The target was the prophage maintenance system killer protein from Legionella, or possibly one domain of it. The site was a largely helical surface with loops at its edges, and the binder was a nanobody of 115 residues.

Target sequence: MSDIEFLSAEQVCDIQKVTLSMAPSSNIGLIEGAVNRIINEYLYNGTSDIFELAALYLIAIAKAHAFPDANKRTAYQAALMFLDLNGIFISESDSLIEITVKAAKGTTNIQEIVKVLKHNTEQMD

Starting nanobody: QVQLVESGGALVQPGGSLRLSCAASGFTRPILLLRWYRQAPGKEREWVAGMLVRGGLTSYEDSVKGRFTISRDDARNTVYLQMNSLKPEDTAVYYCNVLSRDSYWGQGTQVTVSS

Co-folded model of the target and the binder:
Amino acid sequence: MSDIEFLSAEQVCDIQKVTLSMAPSSNIGLIEGAVNRIINEYLYNGTSDIFELAALYLIAIAKAHAFPDANKRTAYQAALMFLDLNGIFISESDSLIEITVKAAKGTTNIQEIVKVLKHNTEQMD
Amino acid sequence: QVQLVESGGALVQPGGSLRLSCAASGFTRPILLLRWYRQAPGKEREWVAGMLVRGGLTSYEDSVKGRFTISRDDARNTVYLQMNSLKPEDTAVYYCNVLSRDSYWGQGTQVTVSS
């Protein structure tokens, strides 16, 4: 079972539309670039860990320009929804919010984000 | 076979209320987003309201904010749009949209607000 269900740029934009209730329309070109880089990490660089891929969504979208607070909510939801599509449900938590803020500021890395995501998965047991 | 069936569209007077329903069935994957769109004659389909299923965050198009409310049955099989203070400008076919693995559309229900 190695078929990973990726979020498309259009799906990320759909999430953004709900999280950005007062913001302008999504920046589809930047999101397309981000999603393509994540898929390329999977296809060509051997990144197949589902939590690492979720961390890539969180980082890439949190660092996108537009509305920093709204981008953080979109990044957060995109990572959780990517996991959900792939059979992994995690609950919201303060630690997820905190790590998303760090990702937006560039003060964290993939391994720290993976640790937080996995911790929150275990709480669902 | 995913199916979305909208209902509740009617002819109403300005200032009236309607509740639209969207019965969802056949989903085998997680439902991520619930949305309502509308299309007036001669216009493009436009987004009206959306809900993130996870956490329940809602968002509305500016012209309906405060008048329309999107909601979901606890059993997660039916999406609602409560429409209050209806105006002639709200006349349109209303479509339910569900995002899961793919995006799915209902066939629409007609709302007519006539003075």

Numbering runs sequentially along each chain, without an antibody scheme. One helical stretch of the target presented Q11, D14, I15, K17, V18 and T19, another presented Q77, L80, M81, D84 and L85, and loops added residues such as E5, S21 and E92. Every structure and every effect on binding described here was computed, and none was measured. Each mutant was compared with the baseline, the best design up to that point.

The first mutant, L57I in CDR2, left predicted affinity about the same. The binder's leucine had rested against the target's V18 and T19, whereas isoleucine only grazed V18, R73 and Q77. That close fit was apparently dispensable, and the starting design remained the baseline.

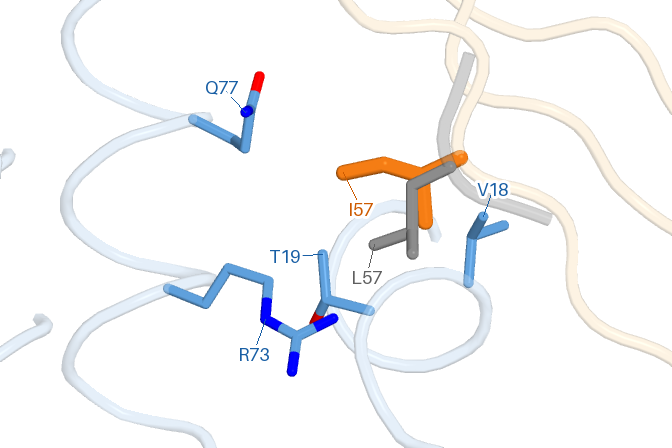
L57I is shown near the target's V18, T19, R73 and Q77, with the old side chain in gray, the new one in orange and target residues in blue. Here and below, any dashes link polar atoms that lie close in one sampled model; some don't hold up in repeat predictions, and the text doesn't count them.

T58H with S59I, also in CDR2, was predicted to diminish binding sharply. The binder's T58 had brushed the target's V18, and its S59 had sat against V18 and S21. The mutant could not be placed reliably on the target, so crowding by the larger side chains was only a possible explanation. Both edits were dropped.

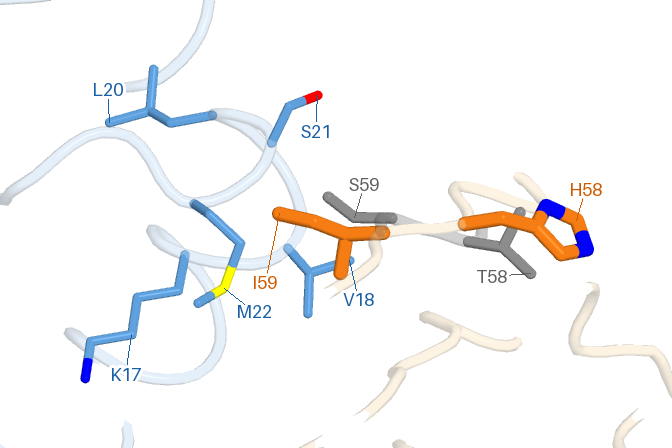
S59I and T58H are shown with the target's K17, V18, S21 and M22.

S59G came out ahead in the prediction. Glycine gave up serine's fit against the target's V18 and S21, keeping only faint contact with K17 and V18. Other contacts disappeared too, including the salt bridge from the binder's R29 to the target's E5. The contacts did not explain the gain, though glycine may have given the backbone useful room or flexibility. S59G entered the baseline.

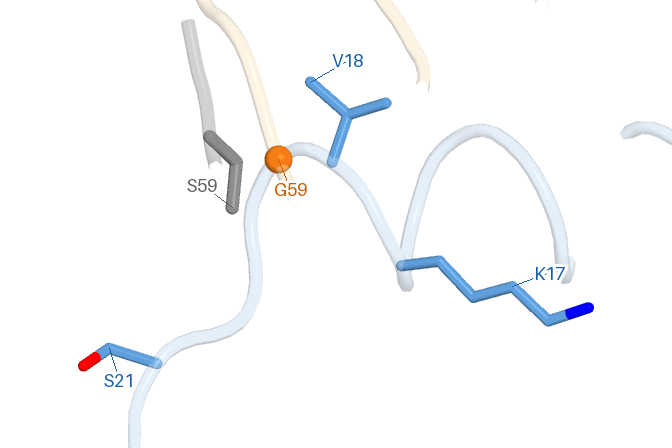
S59G is shown beside the target's K17, V18 and S21.

With L52M, R54V and L57Q together, computed binding went far down, and no dependable complex emerged. The binder's L52 and L57 had covered the target surface around V18. Its R54 had lain against the target's L80 and F89, formed a salt bridge with D84 and hydrogen-bonded to the backbone of I90. Valine can make neither polar bond, which made R54V a suspect, though an unproven one. The baseline stood.

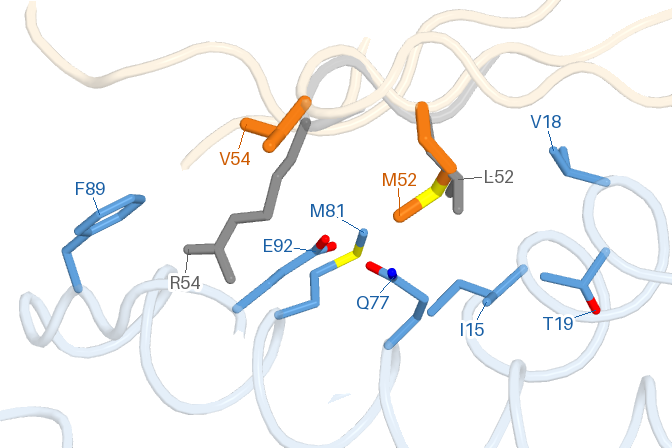
L52M and R54V, laid onto the earlier design's pose, are shown with the target's I15, V18, Q77, M81 and F89.

The combination of R35D, G50W and L57W was predicted to be severely damaging. The binder's R35, in CDR1, had formed a salt bridge with the target's D14, so aspartate would set like charges face to face. Both tryptophans added bulk at positions bordering the target's V18. Either problem could explain why the binding arrangement became uncertain, and none of the edits was kept.

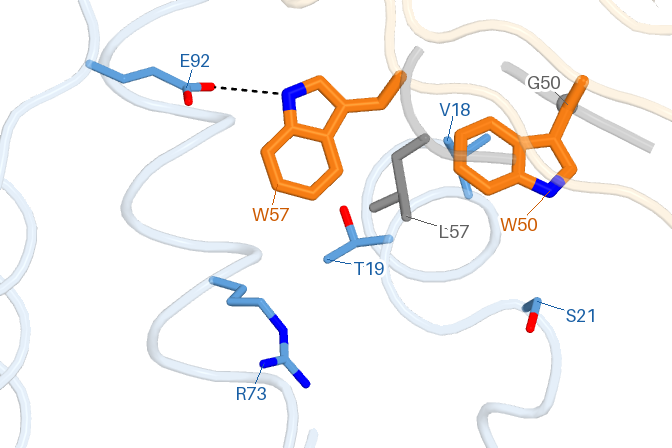
L57W and G50W are shown with the target's V18, T19, S21 and R73.

L52N, L99S and S103N came out behind in the prediction. Asparagine at binder position 52 hydrogen-bonded to the target's Q77 but gave up leucine's contact with I15 and V18, and the binder's L57 lost its hold on V18 and T19. In CDR3, S99 only skimmed the target's Q11, where leucine had fitted closely, and N103 made no lasting contact. The new hydrogen bond probably could not repay the lost hydrophobic contact, and the mutant was set aside.

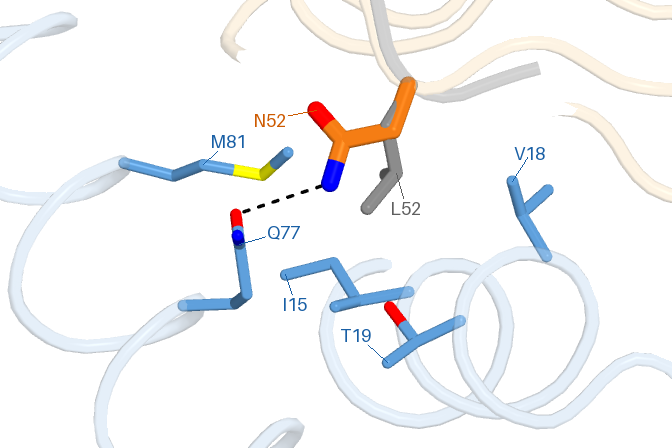
L52N is shown among the target's I15, V18, Q77 and M81.

G55S was predicted to be tolerated, with little change either way. The binder's glycine had made no consistent contact, and serine reached the target's Q77 and E92 only lightly. Next door, the binder's R54 lost its contact with the target's L80 and its hydrogen bond to I90, without evident cost. The baseline kept its glycine.

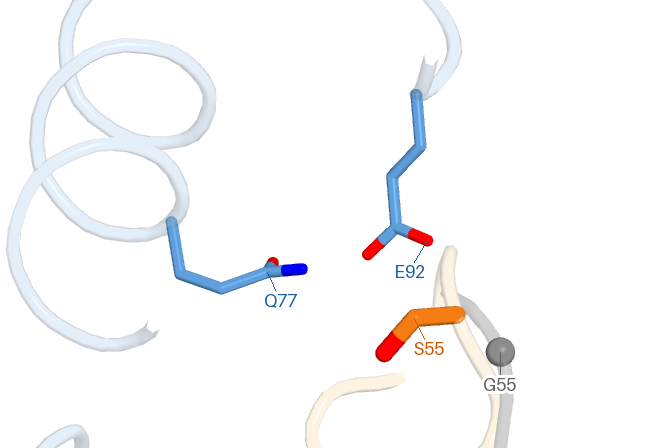
G55S is shown near the target's Q77 and E92.

Predicted affinity decreased steeply with L32F, R54L and T58W, which yielded no trustworthy pose. The binder's L32 had nestled against the target's M81, D84 and L85, and aromatic rings there or at position 58 may have been too large. The mutant also removed the arginine that paired with the target's D84, another plausible cause. All three edits were discarded.

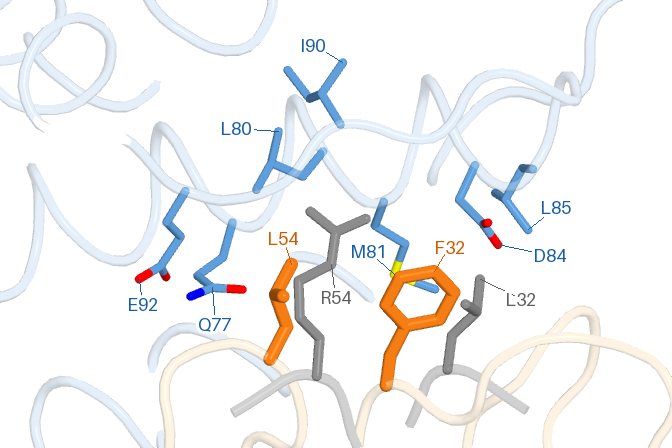
R54L and L32F are shown with the target's L80, M81, D84, L85 and I90.

L52I, G55S and L57I together were predicted to boost binding. The binder's I52 held on to the target's V18 and Q77 but let go of I15, while S55 and I57 made only glancing contacts. The binder's R54 gained a salt bridge to the target's E92. Since G55S and L57I had each been neutral in earlier backgrounds, the benefit could have come from L52I or from the three reshaping CDR2 jointly. All three joined the baseline.

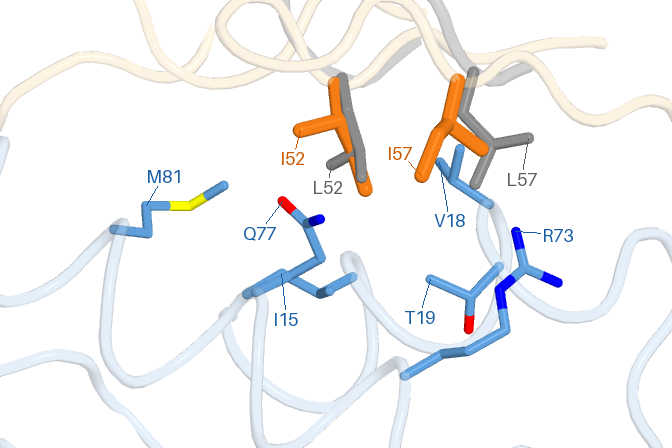
L52I and L57I are shown with the target's I15, V18, T19, R73 and Q77.

Computed binding went up with L99V and R101K in CDR3. Lysine preserved arginine's salt bridge to the target's E5, while valine touched the target's Q11 more lightly than leucine had. Between them, the backbone of the binder's S100 gained a hydrogen bond to Q11. The smaller side chains may have let the loop settle more favorably, and the pair was carried forward.

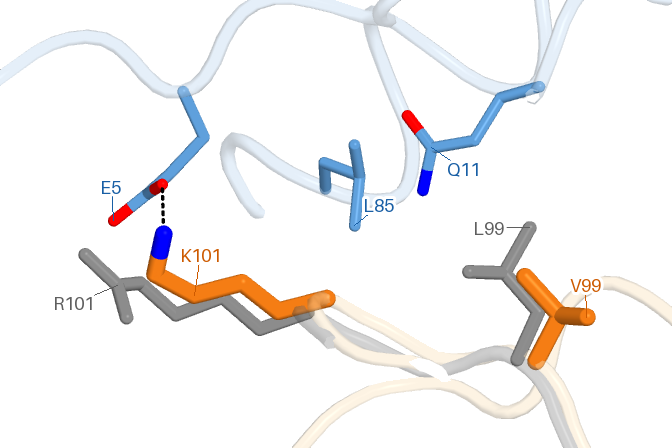
R101K and L99V are shown with the target's E5, Q11 and L85.

G50A was predicted to diminish binding. Glycine and alanine both just brushed the target's V18, so the contacts offered no explanation. Because only a methyl group had been added, the likely inference was that this binder position had little spare room or needed glycine's backbone freedom. Glycine stayed.

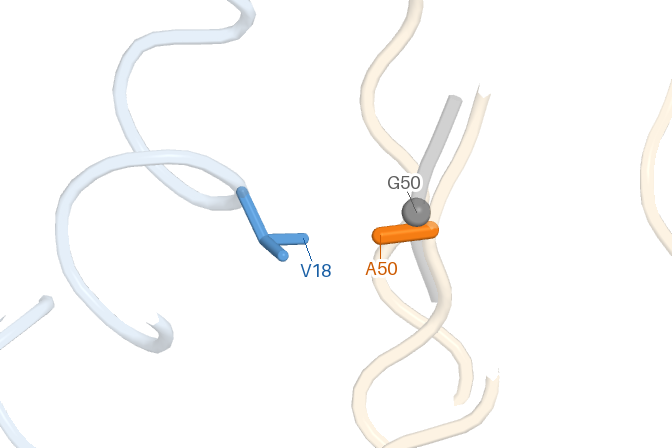
G50A is shown next to the target's V18.

The mutant carrying P30R, I57E and K101V fell far behind in the prediction. It did make new salt bridges, from the binder's R30 to the target's D84 and from E57 to the target's R73, and E57 also hydrogen-bonded to Q77. But that glutamate sat near the like charge of the target's E92. The binder's R54 lost its bridge to D84, and the target's E5 lost both its partners, the binder's K101 and R29, the latter having regained its bridge in the baseline. The new charge pairs seemed a poor trade for the old, and the baseline was unchanged.

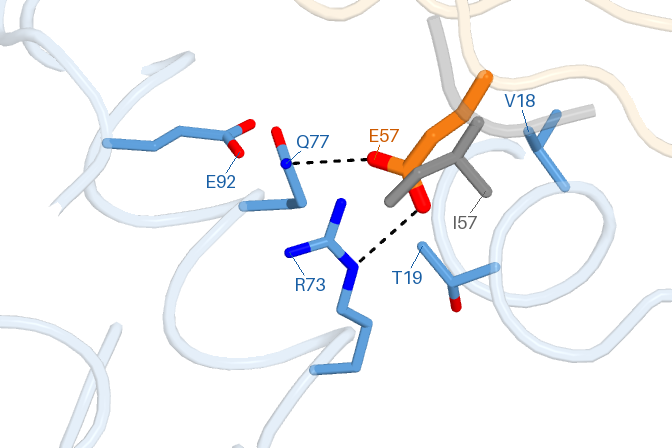
I57E is shown with the target's V18, R73, Q77 and E92.

With R29F, I57D and G59S, predicted affinity decreased. The binder's F29 lay against the target's E5 and L85 but could not reproduce arginine's salt bridge or its hydrogen bond to the L85 backbone. D57 gave up the contact isoleucine had by then made with the target's Q77, and S59 returned to V18 and S21. Undoing the helpful S59G could have contributed, as could either other edit. None was retained.

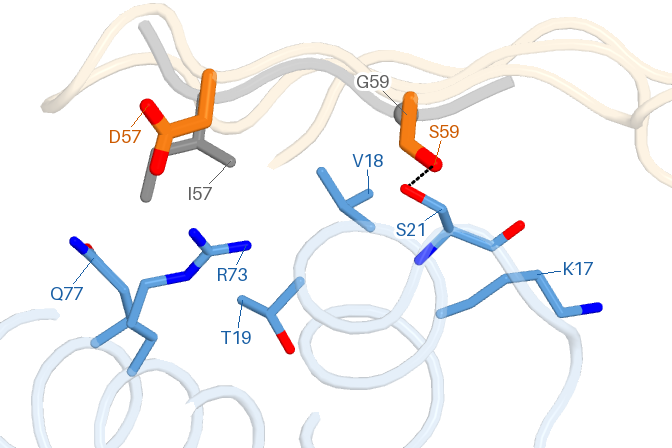
G59S and I57D are shown with the target's V18, T19, S21 and Q77.

L33F, T58M and G59Y were predicted to be highly damaging, and the model found no convincing way to seat the mutant. The binder's L33 had fitted against the target's D14 and M81, while T58 and G59 had skirted V18 and S21. Every edit enlarged a side chain, which suggested crowding without showing where. The baseline held.

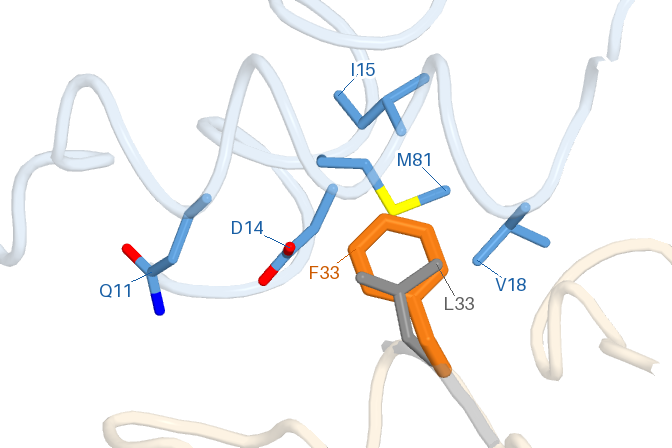
L33F is shown with the target's D14, I15, V18 and M81.

Computed binding dropped a long way with G50R and S55T, leaving the pose unresolved. The binder's S55 had only lightly met the target's Q77 and E92, and threonine was a modest change. Arginine, however, put a long charged chain beside the target's V18, where even alanine had been unfavorable. That made G50R the likelier cause, and neither edit was adopted.

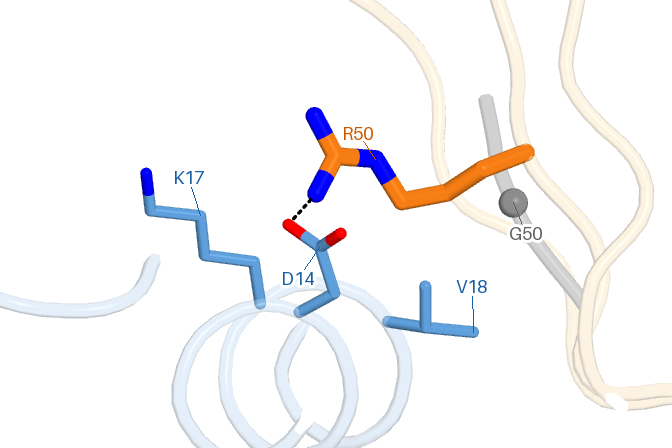
G50R is shown near the target's D14, K17 and V18.

The CDR1 edits R29F, L33I and L34V were predicted to be advantageous. The binder's I33 kept leucine's contacts with the target's D14 and M81 and added I15, while P30 settled against the target's D84. F29 stayed against the target's E5 without a salt bridge, and binder position 34 had no stable target contact before or after. Fuller hydrophobic contact was a plausible reason, though no edit was tested alone. The mutant became the baseline.

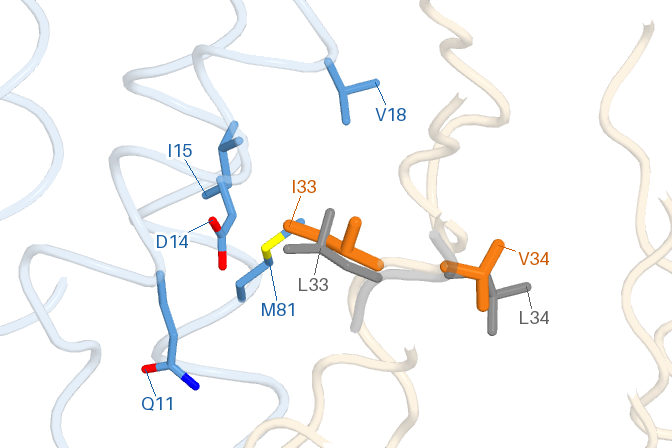
L33I and L34V are shown with the target's D14, I15, V18 and M81.

For I52W with S100N, predicted affinity decreased drastically, and no credible pose was found. The binder's I52 had fitted among the target's V18, Q77 and M81, a space that tryptophan may have overfilled. The binder's S100 had bonded to the target's Q11 through its backbone, which asparagine could in principle also do, although it might have altered the loop. Both edits were rejected.

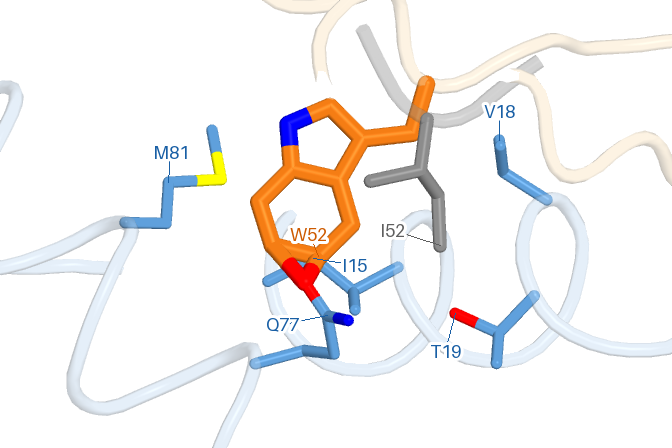
I52W is shown among the target's I15, V18, Q77 and M81.

The best design overall therefore carried R29F, L33I, L34V, L52I, G55S, L57I, S59G, L99V and R101K. It came out far ahead of the start in the prediction, with a confidently modelled interface.

Final nanobody: QVQLVESGGALVQPGGSLRLSCAASGFTFPILIVRWYRQAPGKEREWVAGMIVRSGITGYEDSVKGRFTISRDDARNTVYLQMNSLKPEDTAVYYCNVVSKDSYWGQGTQVTVSS

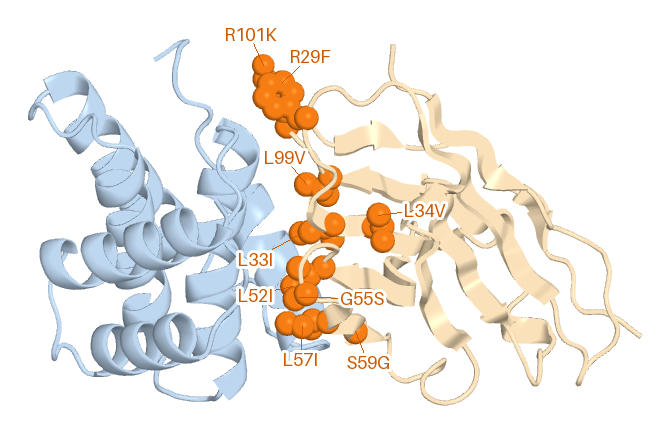
The final complex is shown with the target in pale blue, the binder in pale orange and the side chains that differ from the start as orange spheres.

What the predictions favored against this target was a core of medium-sized aliphatic side chains. The binder's L32, I33 and I52 covered the target's I15, V18, M81 and L85, with I57 against T19 and the framework's W47 against K17 and S21. Around that core, positive residues met the target's acids: R35 paired with D14, R54 with D84 and K101 with E5. The CDR3 backbone added hydrogen bonds to the target's Q11. These salt bridges were only ever removed alongside other edits, so their individual worth remained an inference, and the one from binder position 29 was not required.

The clearest single-edit preferences were for glycine at binder positions 50 and 59, both beside the target's V18. The predictions disfavored combinations that put bulky residues there or aromatic rings in the core, made position 52 polar or position 57 acidic, or removed the positive charge at 35, 54 or 101. Overall, they favored a compact hydrophobic fit across the helices, room around V18, and basic side chains facing the target's acidic residues.